Side-chain swaps in a minibinder for a Hymenobacter sialidase

The target is an exo-alpha-sialidase from Hymenobacter, possibly a single domain of the full protein. The site spans two regions. One consists of strands and loops between Phe101 and Asp116, and the other of helical turns and loops from Tyr128 to Arg139, where tyrosines sit among charged residues.

Target sequence: MKPTYLLLMTGLVAASCQKQAAVEPAEVPDPNWVKLEISTEFSSDAAYSVAGDLDRTLLVATKQKVYASSDQGKTWRESHDFNGPVPGLLQRHDTVFALTFTQTNALGQTVASFADIYTADFGTTWHYTAENYAYDEYRTMSRPIGLVTTAATTTYRIRENSKPMPNSTSRLNTASDLLRLAGAVQKELGLPARHYLNNLHLDAQNRLYVAASGLRFDATTGEAIPPEKGKKQPAILYVSRQPHP

Starting minibinder, 94 residues: GIEAFLSEFDLEDLMEEFLEKFFEGTDLLPTLRSARLEFKMYVRFVIKEKFPDFSPEQTNFYIEVLMLQFKDSFEDDVKEYVKEKGLEKRLKPD

Co-folded model of the target and the binder:
Amino acid sequence: MKPTYLLLMTGLVAASCQKQAAVEPAEVPDPNWVKLEISTEFSSDAAYSVAGDLDRTLLVATKQKVYASSDQGKTWRESHDFNGPVPGLLQRHDTVFALTFTQTNALGQTVASFADIYTADFGTTWHYTAENYAYDEYRTMSRPIGLVTTAATTTYRIRENSKPMPNSTSRLNTASDLLRLAGAVQKELGLPARHYLNNLHLDAQNRLYVAASGLRFDATTGEAIPPEKGKKQPAILYVSRQPHP
Amino acid sequence: GIEAFLSEFDLEDLMEEFLEKFFEGTDLLPTLRSARLEFKMYVRFVIKEKFPDFSPEQTNFYIEVLMLQFKDSFEDDVKEYVKEKGLEKRLKPD
Repeated sequence: MKPTYLLLMTGLVAASCQKQAAVEPAEVPDPNWVKLEISTEFSSDAAYSVAGDLDRTLLVATKQKVYASSDQGKTWRESHDFNGPVPGLLQRHDTVFALTFTQTNALGQTVASFADIYTADFGTTWHYTAENYAYDEYRTMSRPIGLVTTAATTTYRIRENSKPMPNSTSRLNTASDLLRLAGAVQKELGLPARHYLNNLHLDAQNRLYVAASGLRFDATTGEAIPPEKGKKQPAILYVSRQPHP
Repeated sequence: GIEAFLSEFDLEDLMEEFLEKFFEGTDLLPTLRSARLEFKMYVRFVIKEKFPDFSPEQTNFYIEVLMLQFKDSFEDDVKEYVKEKGLEKRLKPD
């Protein structure tokens, strides 16, 4: 019965394009999350790190570059070519340090480190950190990757998932989970779609930002959804509509 | 020139001063890879302190001149310092 109704809908020849739209409807805005897309020169990209605020200027690291938006993610300008992903952006007031290396700290946490350059004008110009900071100061700059904690001690964390690769000891990354930890209580938060998640950010209003790969995963099967022919998979940034204290 | 620039440094002292700072005190776990990256940051700082009138282009050029002096010895120098100071457990694999 349902396949017959779908065939009837496709019986409208011009509506074959409408059948694709009807089968794959335009995304409905999520009540909890704003979805921002960063189109780059790559057919497939990801957001790796975030600094700033939706209400002012956002900096988002992608596969090769950092992009800036001053209009709530409606448009993006190229800020700096890092020739690779920047795992962390560390904000101190209006200064943002690019943390271009990944290390482990003494607590066993994965952190972004190596604050070699910074911007004090939200990505218009970049400067070597040694020009204005003592070595003992900038050598300590780091921030956790995929882990943020509010002043109220609530922690948000990315949980990575994987499955075995055939004929290999390696594992294939699958869709990540977003977790909220408050005291002993752990709760999974939902996003509008299933993605591999790279990092988290909290702004001054405790909006939660989630840096995601453009690749999506089927919510039922857990399998990666192939890109539609001729469609890009842009870098994705989810921003919570409400504070996450 | 290059000879005059290099004459301002005792290369053994420069490496030892760096390694003392590198192992002194962060919560980051040291590796050879992180040591090499931090050494470049340290060299930039030292050049800026010694030669504040260098342009950014001059600073970048002389960073590479100085890093070249350690191209083949850096890892051995780090490992030797670690052994001499008993820091073997501090230096983590990459």

All structures and binding changes described here are computed predictions, not experimental observations. Each variant is made from the best design so far and compared with it.

Is E38L harmful or helpful?

Result: Very harmful, the prediction suggests. Glu38, in the binder's third helix, hydrogen-bonds to target Tyr135 and forms a salt bridge with target Arg139. With leucine there, the binder can no longer be placed reliably on the target. Leucine's side chain can make neither interaction, so this position probably needs a polar partner for those residues. Glu38 stays.

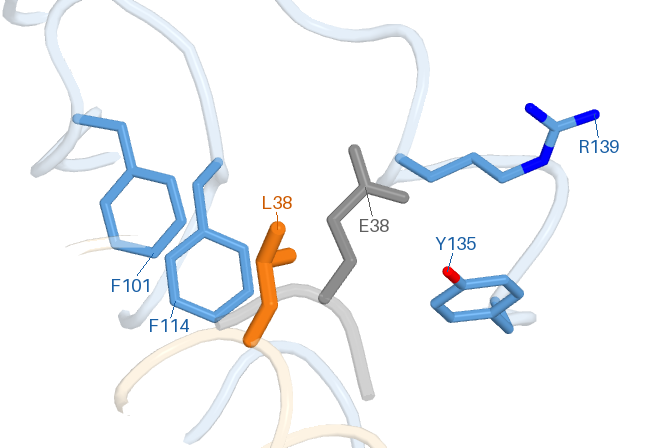
E38L with target Phe101, Phe114, Tyr135 and Arg139, showing the old side chain in gray, the new one in orange and the target's residues in blue. The close-ups each come from a single predicted structure, whose polar contacts are dashed; the discussion ignores those that don't recur across predictions.

Does the F22L/S73T variant weaken or strengthen the binder's association with the target?

Result: It is predicted to strengthen it. Phe22, in the binder's second helix, has a backbone hydrogen bond to target Arg139, whereas Leu22 only grazes that residue. Binder position 73, in the fourth helix, makes no lasting target contact as serine or threonine. These contacts do not explain the gain, and neither swap can be credited alone. Both are carried forward.

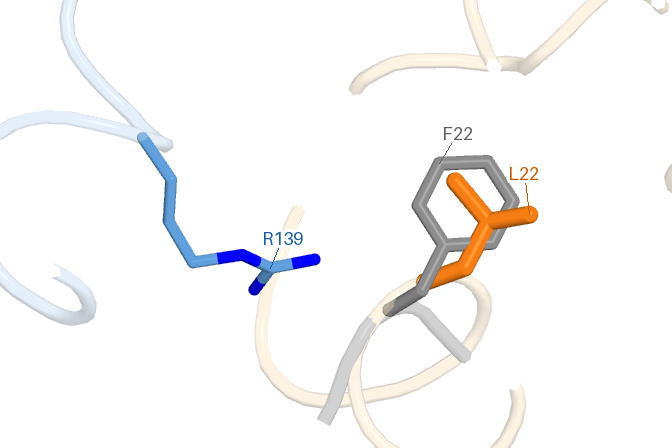
The F22L swap beside target Arg139.

How does T31D rate: does it help, hurt or make no difference?

Result: It hurts predicted binding badly. Neither threonine nor aspartate at this binder loop position keeps contact with the target. Yet the binder shifts, losing the backbone hydrogen bond from its Leu29 to target Gln103 and the packing of its Glu38 against target Tyr135. The added charge may disturb the shape of the loop. Thr31 stays.

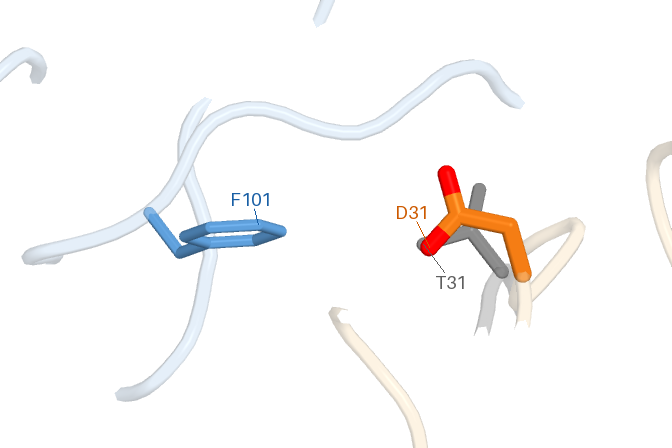
The T31D swap, shown with target Phe101.

Does Y42F weaken binding?

Result: No, it greatly strengthens binding in the model. Binder residue 42, in the third helix, rests against target Tyr135 with or without its hydroxyl. Elsewhere, binder Leu28 gains packing against target Asn105 and Val111, and binder Glu38 gains a hydrogen bond to target Tyr138, while some contacts with target Gln103 and Tyr135 disappear. Perhaps the hydroxyl is costly to bury without a partner, and the plain ring seats better. Phe42 is carried forward.

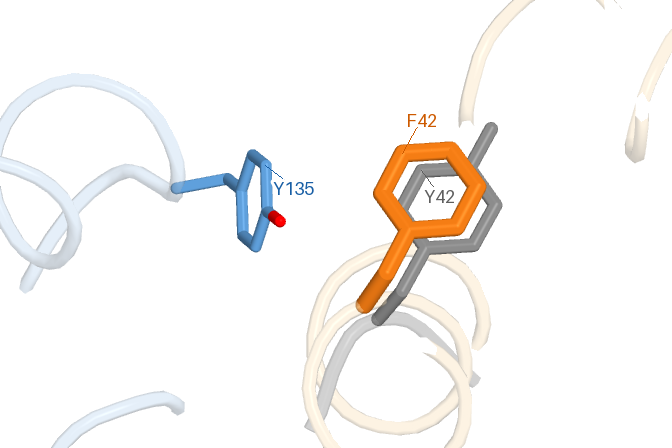
The Y42F swap beside target Tyr135.

Should we expect F45E to leave binding intact, or change it?

Result: Expect a large change for the worse. Phe45, in the binder's third helix, lies against target Thr129, Ala130, Tyr133, Ala134, Tyr135 and Tyr138. Glutamate reaches only Tyr135, packing against it and hydrogen-bonding to its backbone. That bond seems a poor exchange for broad nonpolar contact, and the swap is dropped.

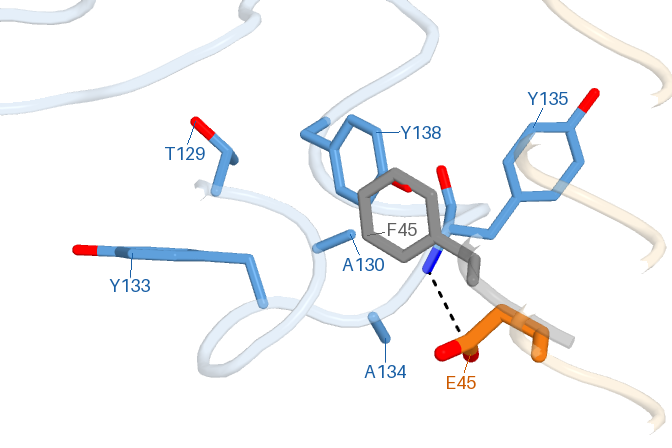
F45E with target Thr129, Ala130, Tyr133, Ala134, Tyr135 and Tyr138.

Is F45Y harmful or helpful?

Result: Harmful, according to the prediction. Binder Tyr45 keeps the ring and still meets target Ala130, Ala134 and Tyr135, but loses Thr129, Tyr133 and Tyr138. Binder Glu38 also loses its hydrogen bond to target Tyr135. The added hydroxyl may stop the ring from settling fully into the patch. Phe45 stays.

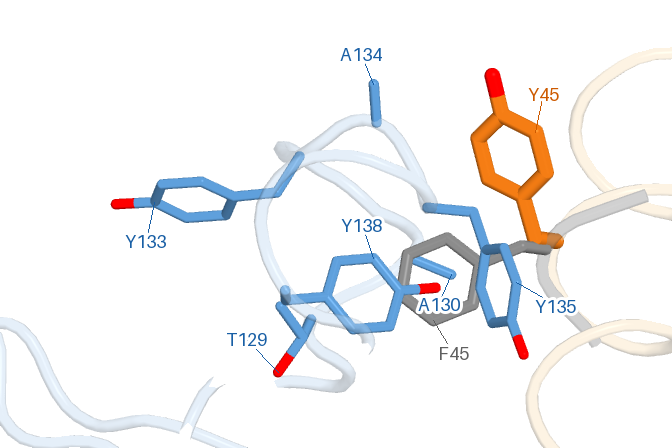
F45Y against the target patch that includes Ala130, Ala134 and Tyr135.

Does the F45Q variant weaken or strengthen the association?

Result: It sharply weakens the modelled association. Of the patch that binder Phe45 covers, glutamine retains only target Tyr135. Glutamine is uncharged, so the similar loss with glutamate is unlikely to come from charge alone. Both replace a broad hydrophobic face with a flexible polar chain. The swap is discarded.

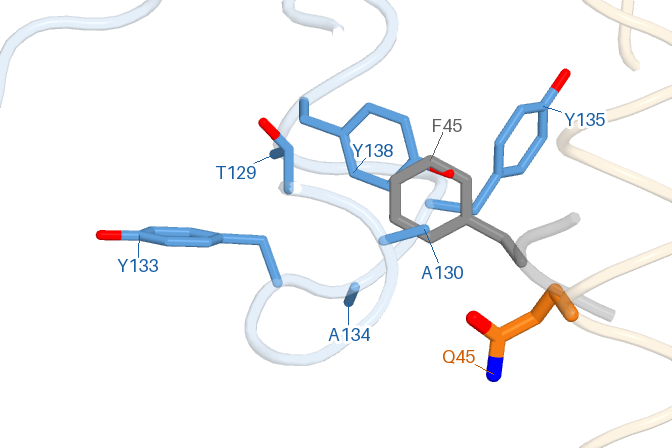
F45Q with target Tyr135 and neighbours including Tyr133 and Tyr138.

How does D27T/F45L rate: helpful, harmful or neutral?

Result: Severely harmful to computed binding. Asp27, in the binder's loop, leans on target Asn105 and shares a backbone-to-backbone hydrogen bond with target Ala106, while binder Phe45 covers the patch around target Tyr135. The variant yields no trustworthy bound arrangement, so its contacts cannot be read. Leucine may be too small to replace the ring, but the loop swap could also contribute. Neither is kept.

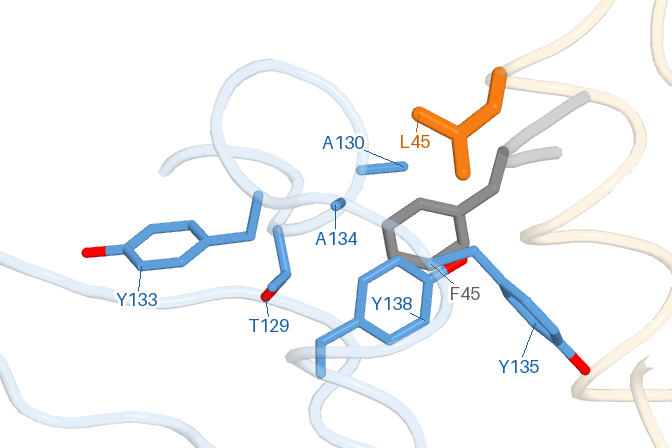
F45L with the target patch that includes Thr129, Tyr135 and Tyr138.

Does D27E/R44N weaken binding?

Result: Yes, it is predicted to. Binder Glu27 preserves the backbone bond with target Ala106 but gives up aspartate's packing against target Asn105. In the binder's third helix, Arg44 lies along target Tyr128 and Ala130, whereas the shorter Asn44 scarcely reaches Ala130. Either loss of packing could account for the decline, and both swaps are dropped.

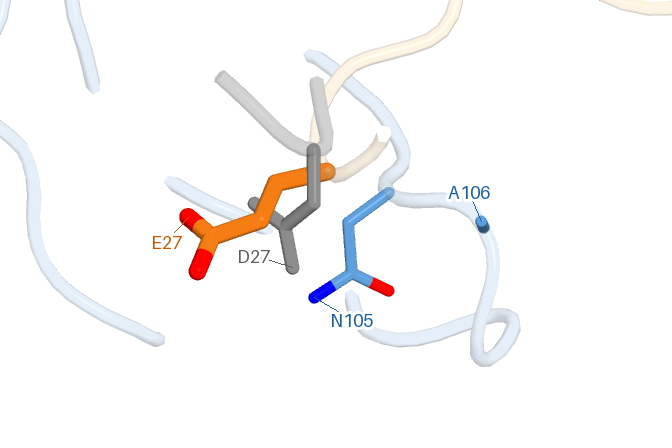
The D27E swap beside target Asn105 and Ala106.

Should we expect F45M to leave binding intact, or change it?

Result: Expect a change for the worse. Methionine at binder position 45 touches only target Tyr135, leaving the rest of phenylalanine's patch uncovered. The penalty is milder than with glutamate or glutamine, which suggests that a long nonpolar chain makes up for part of the missing ring. Phe45 stays.

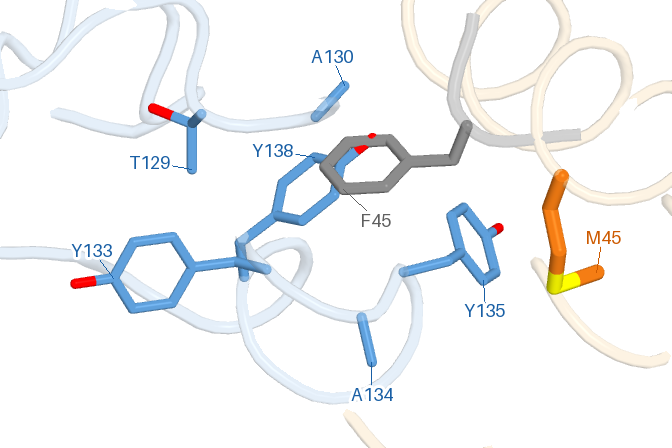
F45M among target residues including Ala130, Tyr135 and Tyr138.

Is K21D harmful or helpful?

Result: Very harmful, by the model's estimate. Lys21, in the binder's second helix, packs against target Tyr135, forms a salt bridge with target Asp136 and has a backbone hydrogen bond to target Arg139. Aspartate keeps only the backbone bond. It also puts a negative charge near Asp136, probably turning attraction into repulsion. Lys21 stays.

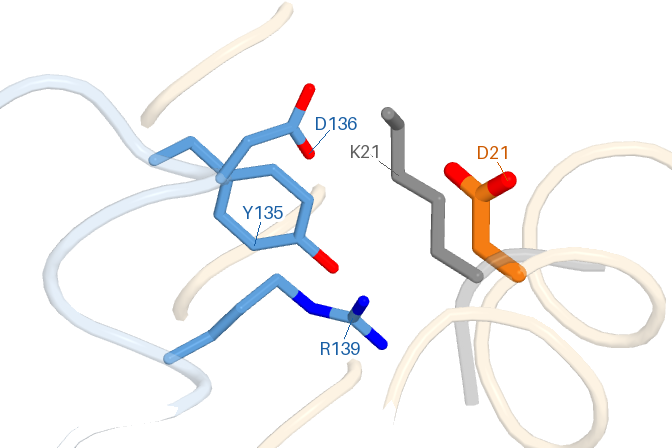
K21D with target Tyr135, Asp136 and Arg139.

Does the F18Y/R33F variant weaken or strengthen the association?

Result: It does neither, as far as the prediction shows. Binder residue 18, in the second helix, only brushes target Tyr135 with either ring. Binder residue 33, in the third helix, rests on target Phe101 as arginine or phenylalanine, so its charge seems dispensable. Binder Glu38 loses its contacts with target Tyr138 amid other small rearrangements, with no evident net cost. The best design so far is unchanged.

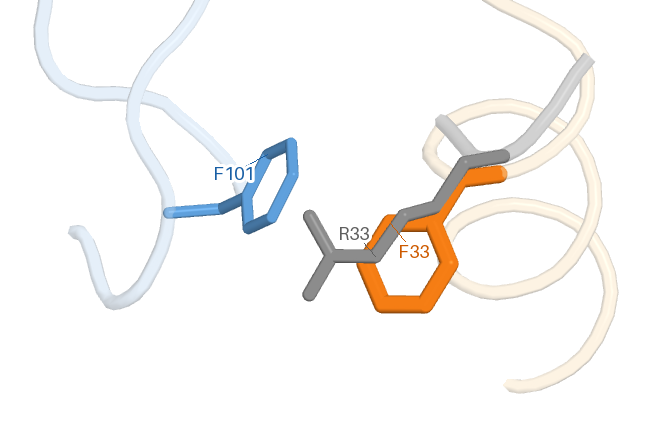
The R33F swap beside target Phe101.

How does P30Y rate: does it help, hurt or make no difference?

Result: It helps predicted binding. Pro30, in the binder's loop, hardly meets target Gln103, while Tyr30 hydrogen-bonds to target Arg139. Nearby, binder Asp27 gains packing against target Ala106, and binder Leu28 and Leu29 gain contacts with target Gln103, although some other packing on target Phe101 and Ala106 is lost. The benefit need not come from the new bond to Arg139, since replacing rigid proline with an aromatic residue may let the whole loop fit better. Tyr30 is carried forward.

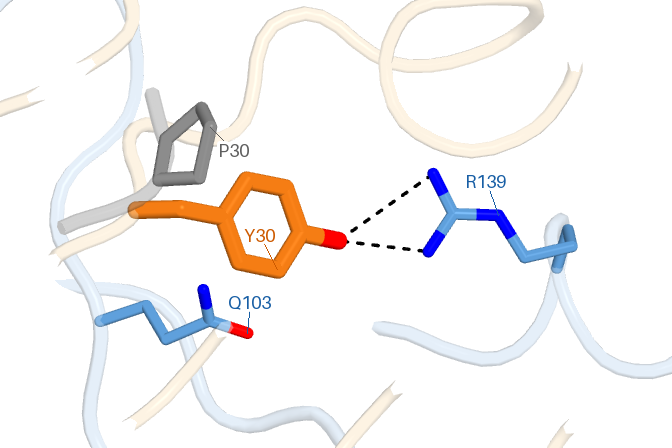
P30Y with target Gln103 and Arg139.

Does L22F/L28F weaken binding?

Result: Yes, in the model it does. In the best design so far, binder Leu22 has a backbone hydrogen bond to target Arg139; Phe22 loses it and just skims target Tyr135. In the binder's loop, Phe28 keeps leucine's contacts with target Gln103 and Val111 and adds Asn105 and Ser142, but neighbouring Leu29 and Tyr30 each lose a hydrogen bond to the target. Broader contact at one residue does not guarantee a better interface, though the effects of the two swaps cannot be separated. Neither is kept.

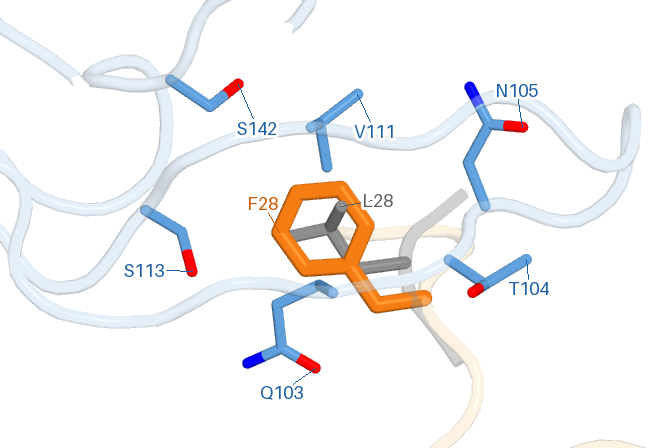
L28F with target Gln103, Thr104, Asn105, Val111, Ser113 and Ser142.

Should we expect N60H to leave binding intact, or change it?

Result: Expect it to remain essentially intact. Asn60, in the binder's fourth helix, has only a glancing contact with target Tyr128, and histidine makes no consistent contact. There is apparently little to lose at this edge of the interface. Asn60 stays.

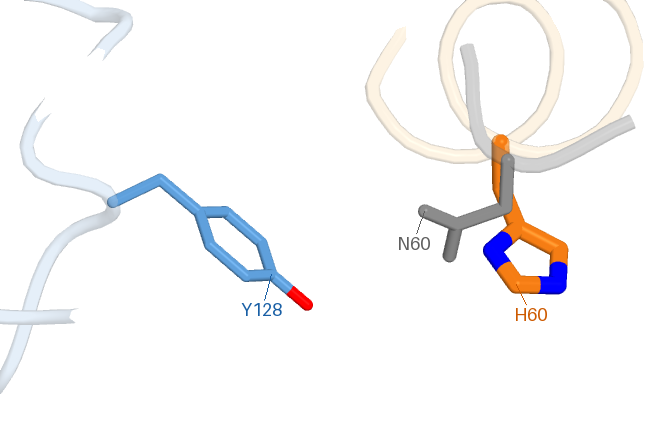
The N60H swap, shown with target Tyr128.

Is F45P harmful or helpful?

Result: It is predicted to be very harmful. Proline at binder position 45 retains only target Tyr135 from the ring's patch. It also lacks a backbone amide hydrogen and may distort the third helix. Contacts rearrange as far away as the binder's loop, where Asp27 parts from target Asn105 and Leu28 from target Val111. The swap is dropped.

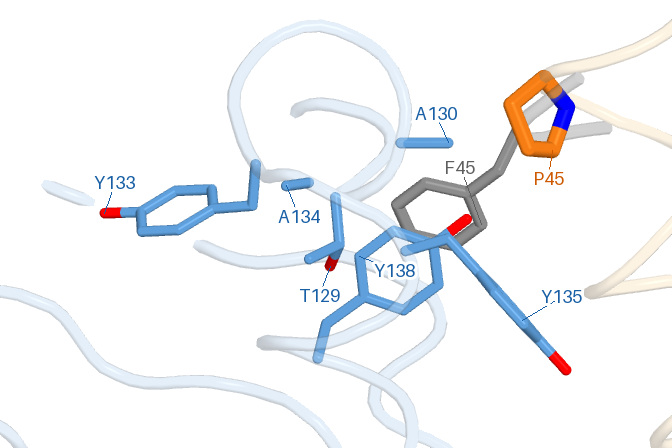
F45P with target residues including Tyr133, Ala134 and Tyr135.

Does the E24S/Y30F variant weaken or strengthen the association?

Result: Neither, as computed binding is about the same. Binder loop residue 24 makes only marginal contact with target Arg139 before and after. Binder Phe30 lacks tyrosine's hydrogen bond to Arg139 and lightly brushes that residue and target Gln103, while binder Ser34 regains packing against target Phe101. The hydrogen bond thus appears nonessential, though the other changes could be compensating. The best design so far keeps Glu24 and Tyr30.

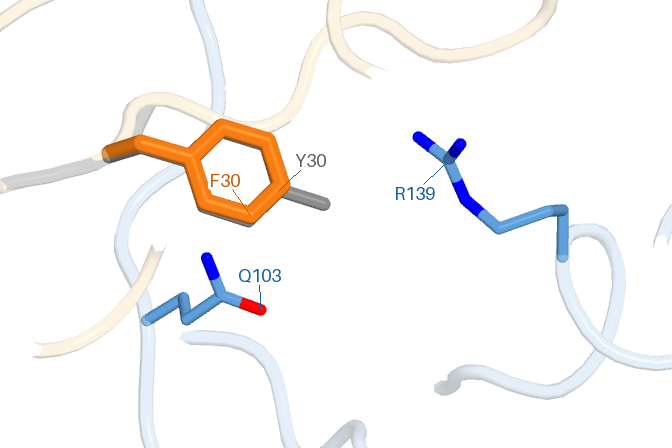
Y30F with target Gln103 and Arg139.

How does L22Y rate: helpful, harmful or neutral?

Result: Harmful to modelled binding. Binder Leu22 has a backbone hydrogen bond to target Arg139, but Tyr22 holds no stable target contact. Arg139 also loses its salt bridge with binder Glu38 and its hydrogen bond with binder Tyr30. A bulky ring here may upset the arrangement around that arginine, which would fit both paired comparisons involving Phe22. Leu22 stays.

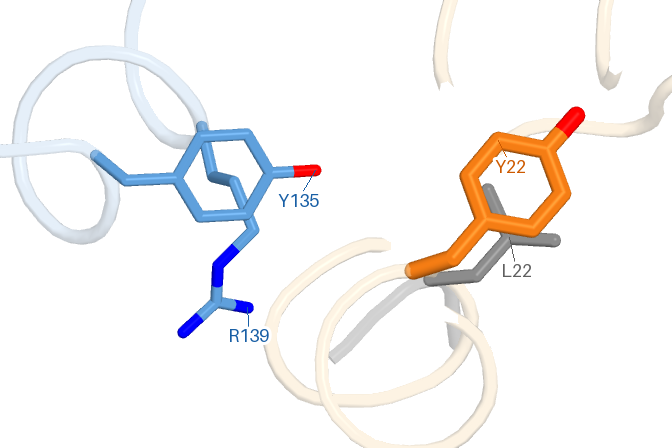
L22Y with target Tyr135 and Arg139.

The best design overall is F22L/P30Y/Y42F/S73T. It is predicted to bind far better than the starting design, and its interface is modelled with confidence.

Final sequence: GIEAFLSEFDLEDLMEEFLEKLFEGTDLLYTLRSARLEFKMFVRFVIKEKFPDFSPEQTNFYIEVLMLQFKDTFEDDVKEYVKEKGLEKRLKPD

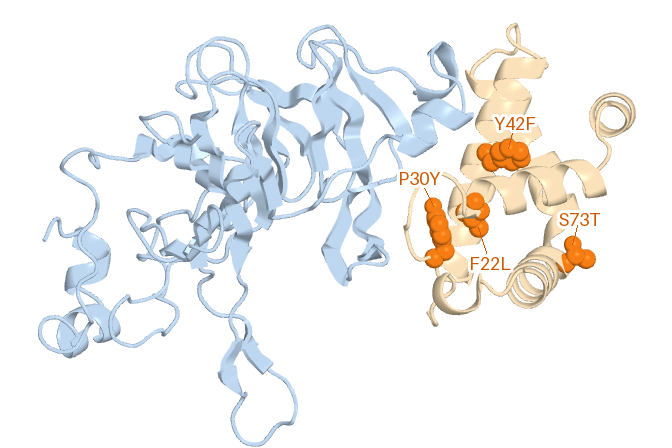
The final complex, with the target in pale blue, the binder in pale orange and the side chains that differ from the start as orange spheres.

The predictions favor a binder that surrounds target Tyr135 with nonpolar rings and complements the charges beside it. On the binder, that means phenylalanine at 45 to cover the patch from target Thr129 to Tyr138, phenylalanine at 42 against Tyr135, lysine at 21 to pair with target Asp136, and glutamate at 38 to engage target Tyr135, Tyr138 and Arg139.

Across the site, the favored binder lays Asp27, Leu28 and Leu29 along target Gln103 to Ala106, combining packing with backbone hydrogen bonds. Tyrosine does better than proline at binder position 30, and phenylalanine may serve as well. Leucine is preferred at 22. Support for the side chains of binder Asp27, Leu28, Arg44 and Thr73 is less certain, because they change only in paired swaps.

In the binder, the predictions argue against a negative charge at 21 or 31, an aromatic ring at 22, leucine at 38 and a hydroxyl on the ring at 42. They also disfavor every replacement tried for Phe45, even one as close as tyrosine.